Mutating a minibinder against an acylphosphatase

The target is an acylphosphatase from the PVC group of bacteria, or possibly one domain of it: MTVRYEGRVQGVGFRFTCVKLAQGFEVTGWVKNEFDGSVTLVAEGEEDQLTGLLQAIRNSLLDRYITNELIRRSSATDEFETFGVRY

The starting binder is: GLPLDVNIDIDYDNLDDAPDIFEKVVVEVGEQITEGQEDAAKKIVKGYGEKLIEKTKDKDKKEMIKELLDFVLNTKISLIDLAKKLINPQ

Backbone model:
């Protein structure tokens, strides 16, 4: 799963909050600030865990900063072992 | 911290990105400690987090830092492991 978050999403604790919320789900992947001001999240896991993570982000303090959420589903590659910040 | 000497230079006149500054604090402290220093390190992080909260004028960013600080102080994840998840470029 790849998600692009648009809005005032950098400088607001977005990446740290994603790491925090991911602790509650069986997911792996990463979250990254993009040069264009957006935030990209990549997550792999079972569908209920991915849906749970997306809903947790929407119910968090981040919601006030998000103007657009662009979700792309894909088959898991099993290439990640944890969930963390990428640069 | 008396057993731990970590100095983080924060420009308290420029706090537009204060929640991400707090992330940097957690990373910098976590990168400089060993397993025996976890309690001292959390006290240092708490000190910086509370000062960032005090000096941050934006209500929403203040609330974000409070939530993230509470997570750091109460999580079962070690500060070392949390810092590894949060690594920033130097």
């Amino acid at each position: 799963m790849t998600v692009r978050y648009e809005g005032r999403v950098q400088g607001v604790g977005f990446r740290f909050t994603c790491v925090k919320l991911a602790q509650g789900f069986e997911v792996t992947g990463w979250v990254k600030n993009e040069f264009d001001g957006s935030v990209t999240l990549v997550a792999e896991g079972e569908e209920d865990q991915l849906t749970g993570l997306l809903q947790a982000i929407r119910n968090s303090l981040l919601d006030r900063y998000i103007t657009n959420e662009l979700i792309r589903r894909s088959s898991a590659t099993d290439e990640f072992e944890t969930f963390g910040v990428r640069y | 911290g008396l057993p731990l000497d970590v100095n983080i230079d924060i420009d308290y006149d420029n706090l537009d990105d204060a929640p991400d500054i707090f992330e940097k604090v957690v990373v910098e402290v976590g990168e400089q400690i060993t397993e025996g220093q976890e309690d001292a390190a959390k006290k240092i992080v708490k000190g910086y987090g509370e000062k960032l909260i005090e000096k941050t004028k934006d209500k929403d960013k203040k609330e974000m830092i409070k939530e993230l600080l509470d997570f750091v102080l109460n999580t079962k994840i070690s500060l070392i492991d949390l810092a590894k998840k949060l690594i920033n470029p130097q």

The structures and effects described here are computed predictions, and none has been checked by experiment.

If P19L, L86F and N88A were made in the starting binder, our first reference, would predicted binding suffer?

Result: Yes, it would. Leu19 and Phe86 keep their predecessors' contacts and add the target's Gly13 and Val85, respectively. But Ala88 drops the contact with target Tyr87, and the binder's Asp17 and Asp20 lose hold of target Gly11, which may outweigh the gains.

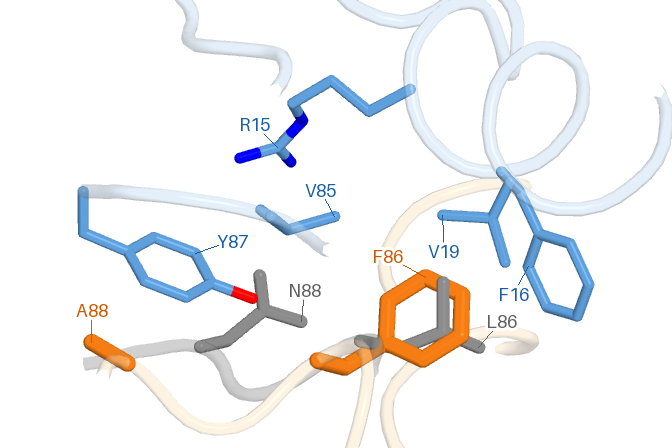
L86F and N88A near target Phe16, Val19, Val85 and Tyr87, with old side chains gray, new ones orange and target residues blue. In every panel, a dashed line is a polar contact in that particular model; some don't hold up in repeat predictions, and the text doesn't count them.

Would you expect E23N, E67D and P89E to help the binder engage the target?

Result: No, they should hinder it greatly, and the model cannot place this variant reliably. In the reference, the binder's Glu23 and Glu67 form salt bridges with target Arg15 and Lys20, while Pro89 has no stable contact. Disturbing those pairs could matter, but no single mutation can be blamed.

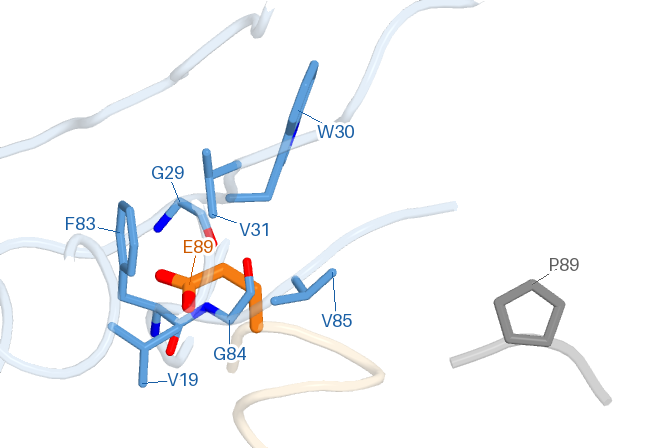
P89E, overlaid on the reference pose, near target Val19, Gly84 and Val85.

Should the M64I, F71W, K85L variant bind worse than the reference?

Result: No, it is predicted to bind better. On the binder's third helix, Ile64 keeps target Leu61 and trades Leu62 for Val12 and Tyr65, while Trp71 adds Gln23 to the target's Phe16 and Lys20. On the fourth helix, Leu85 retains the contact with target Val19 and the backbone hydrogen bond to Val85, and gains Thr82. Broader nonpolar packing is a plausible explanation. This variant becomes the reference.

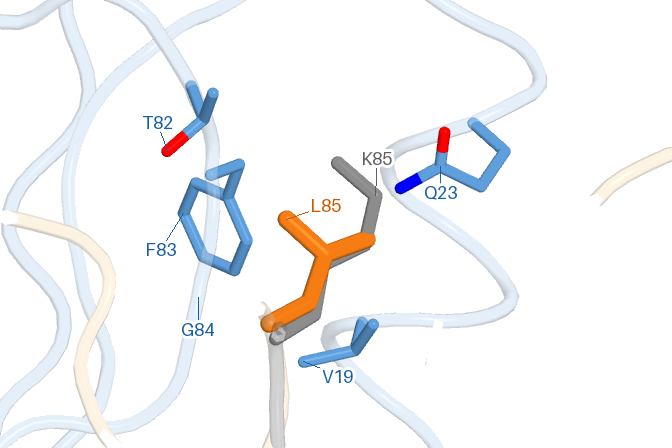
K85L beside target Val19, Gln23 and Thr82.

Would predicted binding suffer with I64L, W71F and L85F?

Result: Yes, severely. Leu64 and Phe85 touch the same target residues as before, but Phe71 no longer reaches target Gln23, and the binder's Glu67 stops packing against target Lys20. These modest losses hardly explain so large a drop, so side-chain shape may matter too.

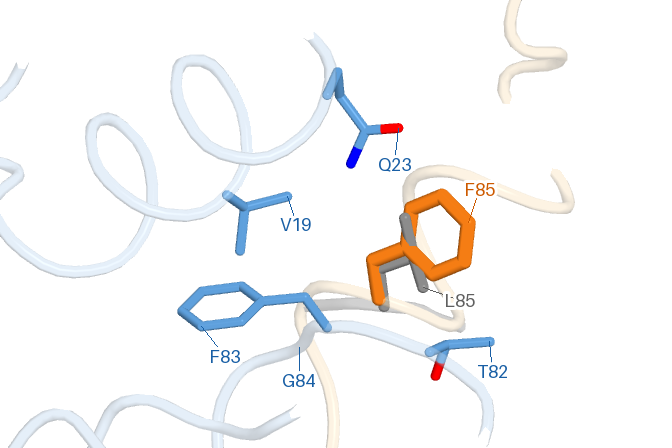
L85F beside target Val19, Gln23 and Thr82.

Would you expect D17N, V26I and I77L to help?

Result: No, predicted engagement seems unaffected. The binder's positions 17, 26 and 77 still touch target Gly11, Phe16 and Gln23, respectively. These conservative swaps appear tolerated, including the loss of charge at 17, and the reference stays.

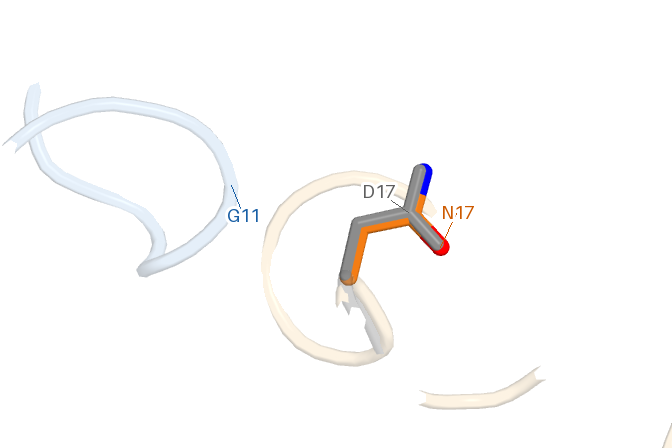
D17N beside target Gly11.

Is the L4S, I87T, N88G variant likely to bind worse than the reference?

Result: No, it should bind better, though the contacts do not show why. Binder position 4 has no lasting contact before or after. Near the binder's C-terminus, Thr87 only grazes target Val85 and Tyr87, and Gly88 grazes Val85, just as their predecessors did. The binder's Pro89 even loses its packing against target Gly84 and Val85. All three mutations carry forward into the new reference.

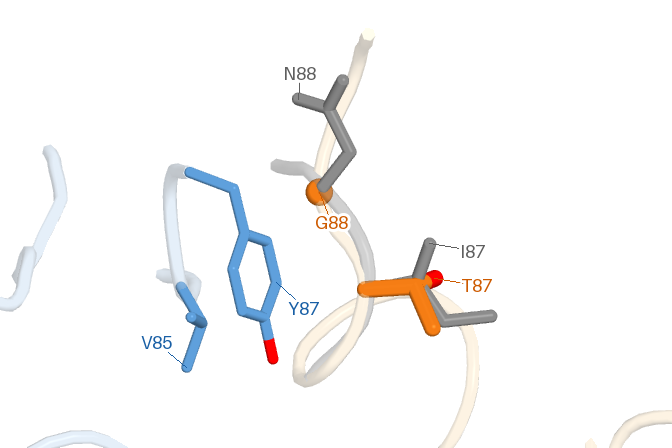
I87T and N88G near target Val85 and Tyr87.

If D20S, E23Y and L85F were made, would binding suffer?

Result: Yes, a large loss is predicted. Asp20, on the binder's first helix, hydrogen-bonds to the backbone of target Gly11 and Gly13 and pairs with Arg15. Short, neutral Ser20 does neither, and the binder's Asp17 also leaves Gly11. Tyr23 preserves what Glu23 does in this reference, packing on target Phe16 and hydrogen-bonding to Tyr87. Phe85 keeps its contacts too, but has appeared in a poor variant before, so it may share the blame.

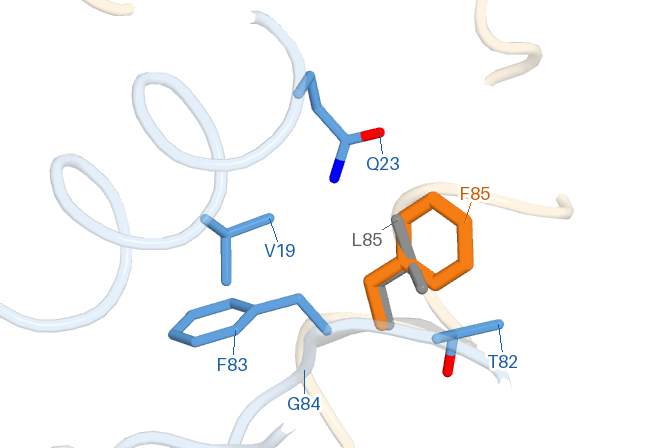
L85F next to target Val19, Thr82 and Phe83.

Would you expect I64L, W71F and L85K to improve engagement?

Result: No, they should hinder it. Leu64 adds target Val12, Phe71 keeps tryptophan's partners this time, and Lys85 swaps packing on target Thr82 for a hydrogen bond. The binder's Glu67 again stops packing against target Lys20. The drop is milder than when Phe85 accompanied I64L and W71F, hinting that a ring fits poorly at 85, although the reference has changed in between.

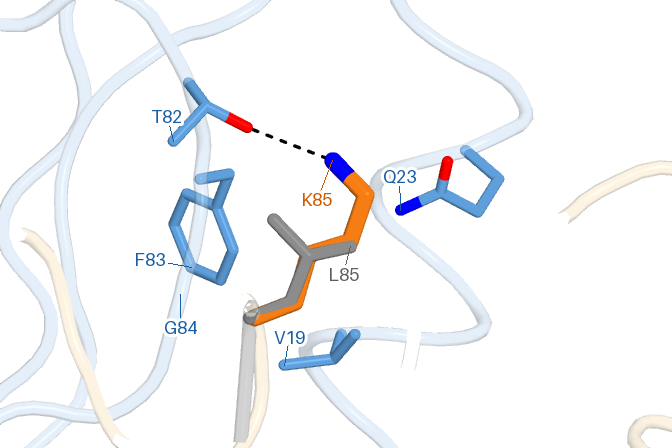
L85K beside target Val19 and Thr82.

Should the D20Y, F22L, D58T variant bind worse than the reference?

Result: Yes, far worse by prediction, with no trustworthy bound structure. Tyrosine replaces the binder's compact Asp20 with a bulky, neutral ring that is unlikely to reproduce its bonds to the target's glycine loop and Arg15. The binder also gives up the Phe22 ring that rests on target Phe16, whereas Asp58 only brushes target Tyr65.

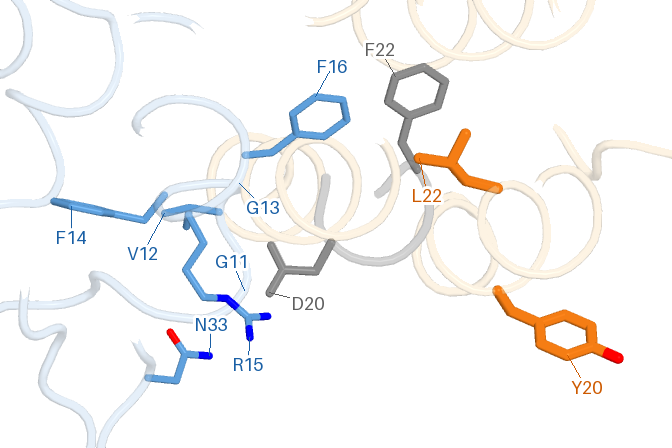
D20Y and F22L, overlaid on the reference pose, near target Gly11, Gly13, Arg15 and Phe16.

Would D58A, D60N and L82E weaken predicted binding?

Result: Yes, greatly, and the model settles on no convincing pose. Alongside the change at peripheral position 58, D60N removes a charge that pairs with target Arg64. L82E puts a carboxylate where the binder's leucine packs on target Phe16. Burying charge against an aromatic ring is usually costly, making this the likeliest culprit.

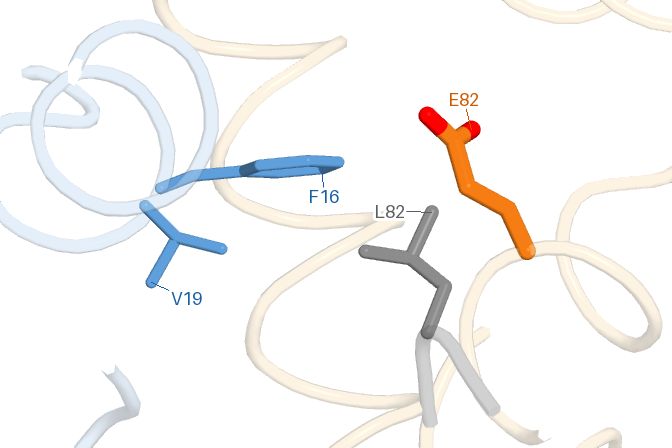
L82E, overlaid on the reference pose, near target Phe16 and Val19.

Would you expect E35P, K43A and G47A to help the binder?

Result: No, predicted engagement is about the same. Position 35 lies in a binder loop, and 43 and 47 in its second helix. None holds a contact with the target before or after, which fits the outcome.

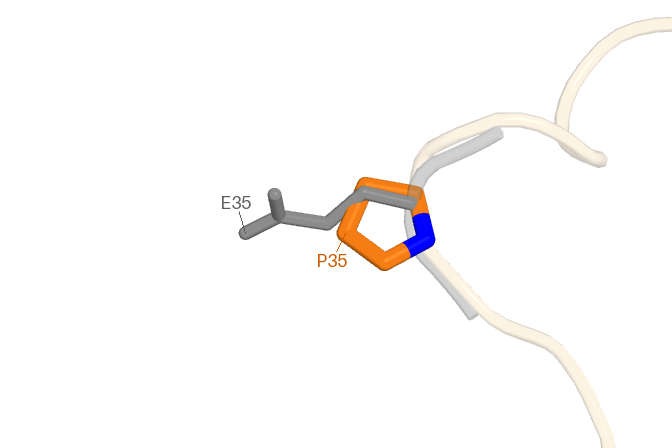
E35P, with no target residue close enough to draw.

Is the I64Y, L68Y, L82Y variant expected to bind worse than the reference?

Result: Yes, much worse, and its placement is uncertain. In the reference, the binder's Ile64 meets target Leu61 and Tyr65, while its Leu68 and Leu82 both press on target Phe16. Tyrosines probably crowd these sites and bring hydroxyl groups into nonpolar surroundings.

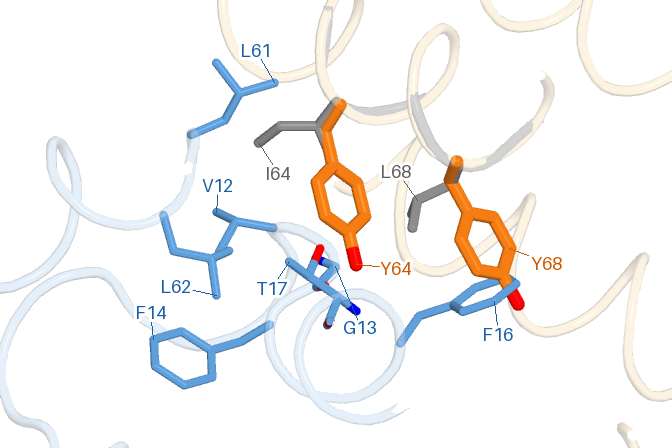
I64Y and L68Y, overlaid on the reference pose, near target Val12, Phe16 and Leu61.

If A18K, E67R and W71M were made, would predicted binding suffer?

Result: Yes, badly. Arg67 keeps target Leu61 but, being positive, loses the salt bridge to Lys20. Met71 trades target Gln23 for Thr17, and Lys18 gives up alanine's faint touch on target Gly11. The binder's Pro19 picks up Gly11, but its Asp20 loses the hydrogen bonds to both loop glycines, so the damage seems to spread beyond the mutated sites.

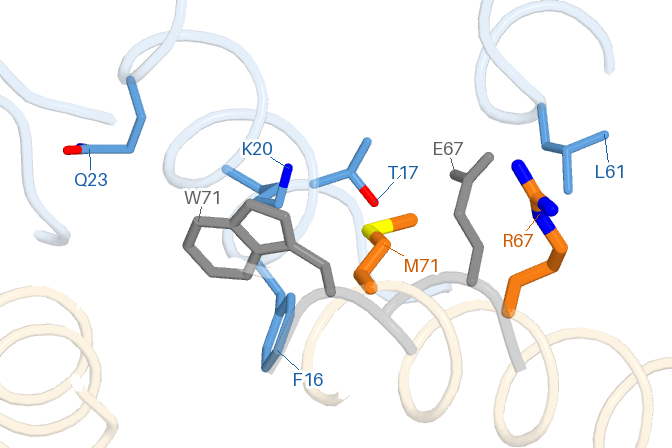
W71M and E67R near target Phe16, Thr17, Lys20, Gln23 and Leu61.

Would you expect K61F, L85M and T87L to strengthen engagement?

Result: No, it should hold steady. The binder's Phe61 packs against target Val12 and Tyr65, which lysine only skimmed, and Leu87 stays as marginal as threonine. Met85 keeps target Val19 but loses Thr82, and the binder's Glu67 loses its salt bridge to target Lys20. Gains and losses may cancel, and the reference is unchanged.

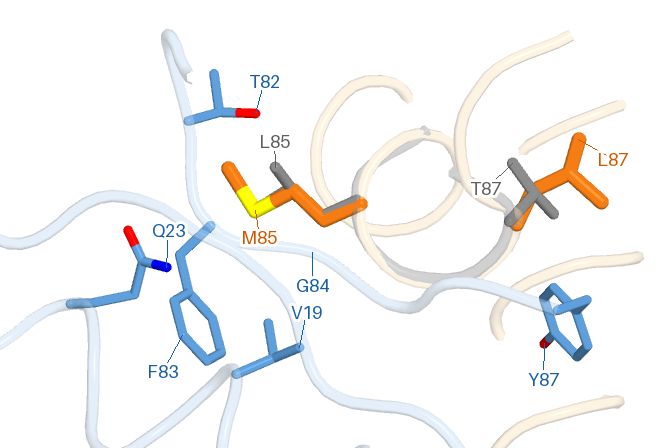
L85M and T87L near target Val19, Thr82 and Tyr87.

Should the D17N, W71T, L85Q variant bind worse than the reference?

Result: Yes, it is predicted to be far worse. Asn17 still touches target Gly11 and was tolerated earlier, which points to the other mutations. Small Thr71 keeps only target Lys20, losing Phe16 and Gln23, and the binder's neighboring Val72 also leaves Phe16. Gln85 exchanges packing on target Thr82 for a hydrogen bond to Gln23, apparently poor compensation for the lost nonpolar surface.

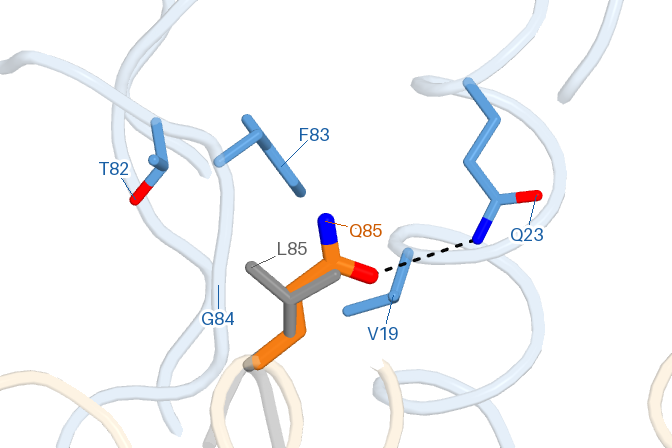
L85Q beside target Val19, Gln23 and Thr82.

Would binding suffer if E63H, I64V and L86F were made?

Result: No, it is predicted to stay level. His63 loses the salt bridge to target Arg64 and most of its contact with Leu61, Val64 drops target Tyr65, and the binder's Leu82 leaves target Phe16. In return, Phe86 adds target Val85, and the binder's terminal Gln90 packs on target Gly29 and Gly84 and forms a backbone hydrogen bond with Glu81. These gains may offset the losses, but the reference stays.

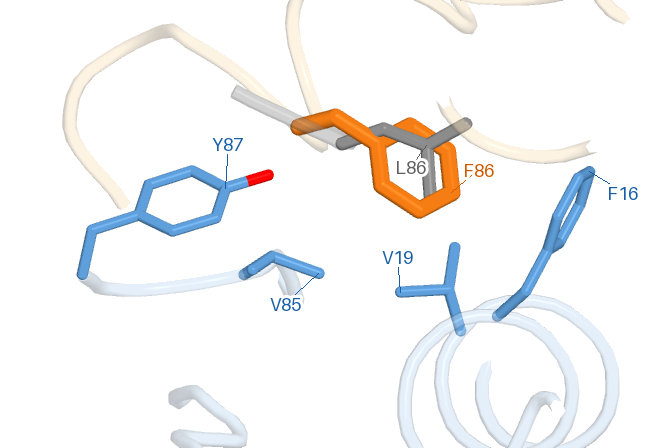
L86F among target Phe16, Val19, Val85 and Tyr87.

Would you expect D20E, I64P and L68A to help?

Result: No, they should hinder engagement sharply. The longer Glu20 keeps the bonds to target Arg15 and Gly11 but misses Gly13. Pro64, a likely helix breaker, trades target Leu61 and Tyr65 for Val12, and Ala68 offers target Phe16 less surface. The binder's Asp60 gains target Arg8 and Tyr65, while its Asp17, Phe22 and Glu23 lose contacts, suggesting a shifted pose.

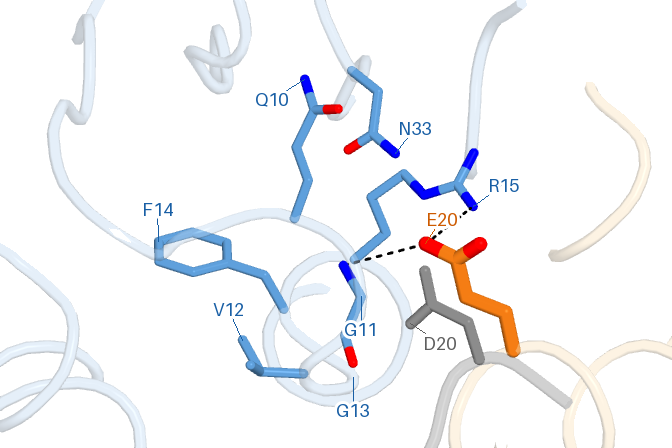
D20E near target Gly11, Gly13 and Arg15.

Is the D20H, D60E, L86V variant predicted to bind worse than the reference?

Result: Yes, by a wide margin. Glu60 preserves the salt bridge to target Arg64, but His20 merely brushes the glycine loop and Arg15. The shorter Val86 loses target Val19, which the binder's Trp71 picks up while leaving Gln23. The binder's Glu23 also loses its hydrogen bond to target Tyr87, and its Glu67 stops packing on Lys20. Losing Asp20's bonds is again a plausible main cause.

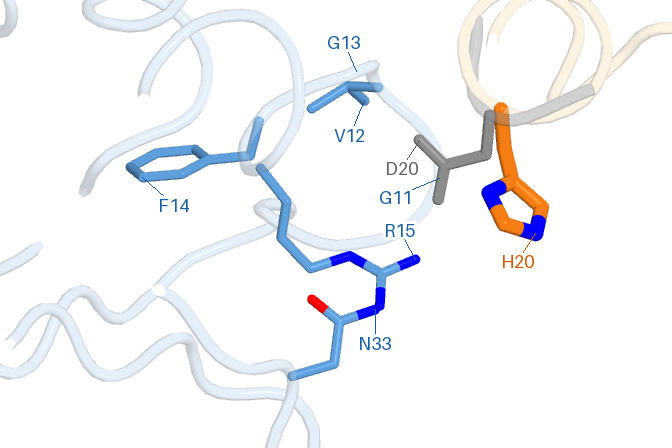
D20H near target Gly11, Gly13 and Arg15.

If D60K, E63V and E67D were made, would predicted binding suffer?

Result: No, it would hold steady. Lys60 puts a like charge beside target Arg64, and Val63 keeps Leu61 but cannot pair with Arg64, so the salt bridges to that arginine look dispensable. Asp67 retains the bridge to target Lys20 and the contact with Leu61. This suggests that E23N or P89E did the harm when they accompanied E67D earlier.

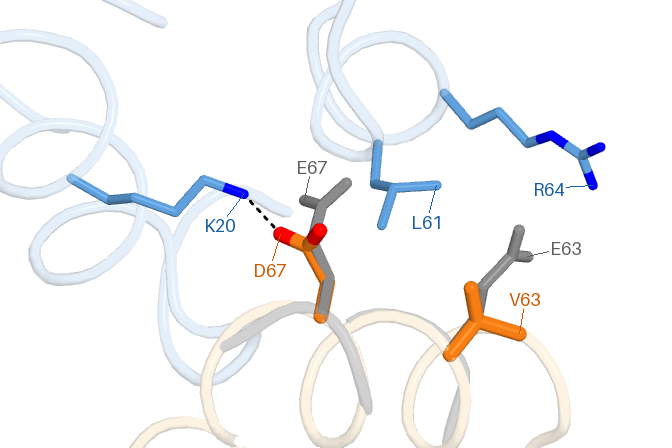
E67D and E63V near target Lys20, Leu61 and Arg64.

The best design overall carries L4S, M64I, F71W, K85L, I87T and N88G. It is predicted to bind better than the start, with a confidently modelled interface: GLPSDVNIDIDYDNLDDAPDIFEKVVVEVGEQITEGQEDAAKKIVKGYGEKLIEKTKDKDKKEIIKELLDWVLNTKISLIDLAKLLTGPQ

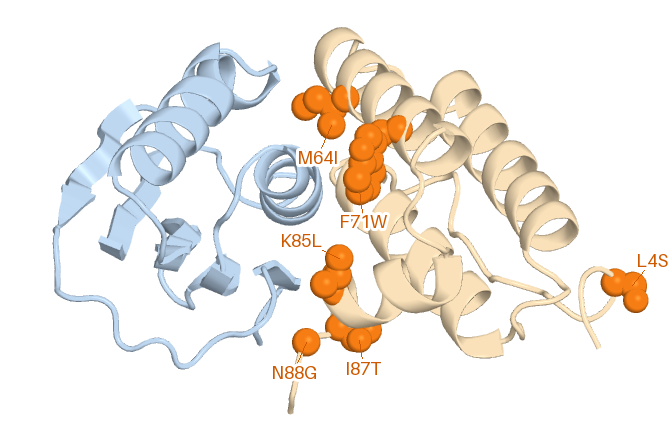
The final complex, with the target pale blue, the binder pale orange and side chains that differ from the start shown as orange spheres.

The predictions favor a binder that surrounds target Phe16 with nonpolar side chains, here Phe22, Val26, Leu68, Trp71, Val72, Leu82 and Leu86. They also favor aspartate at binder position 20, where it bonds to the target's glycine loop and Arg15. Every variant replacing it fares far worse, although each carries other mutations.

Around that center, the preferred combination is Ile64 against target Leu61 and Tyr65, a large Trp71 spanning target Phe16, Lys20 and Gln23, and Leu85 against target Val19 and Thr82. Valine at 64 and methionine at 85 appear tolerable. The binder's backbone at 85 and 86 hydrogen-bonds to target Val85 and Tyr87, and an acidic side chain at 67 suits target Lys20. Charge pairing with target Arg64 seems optional.

The predictions argue against introducing charge or tyrosines around target Phe16, and against a much smaller residue at binder position 71, phenylalanine at 85, proline at 64 or arginine at 67. Because the mutations came in groups, each of these preferences remains an inference.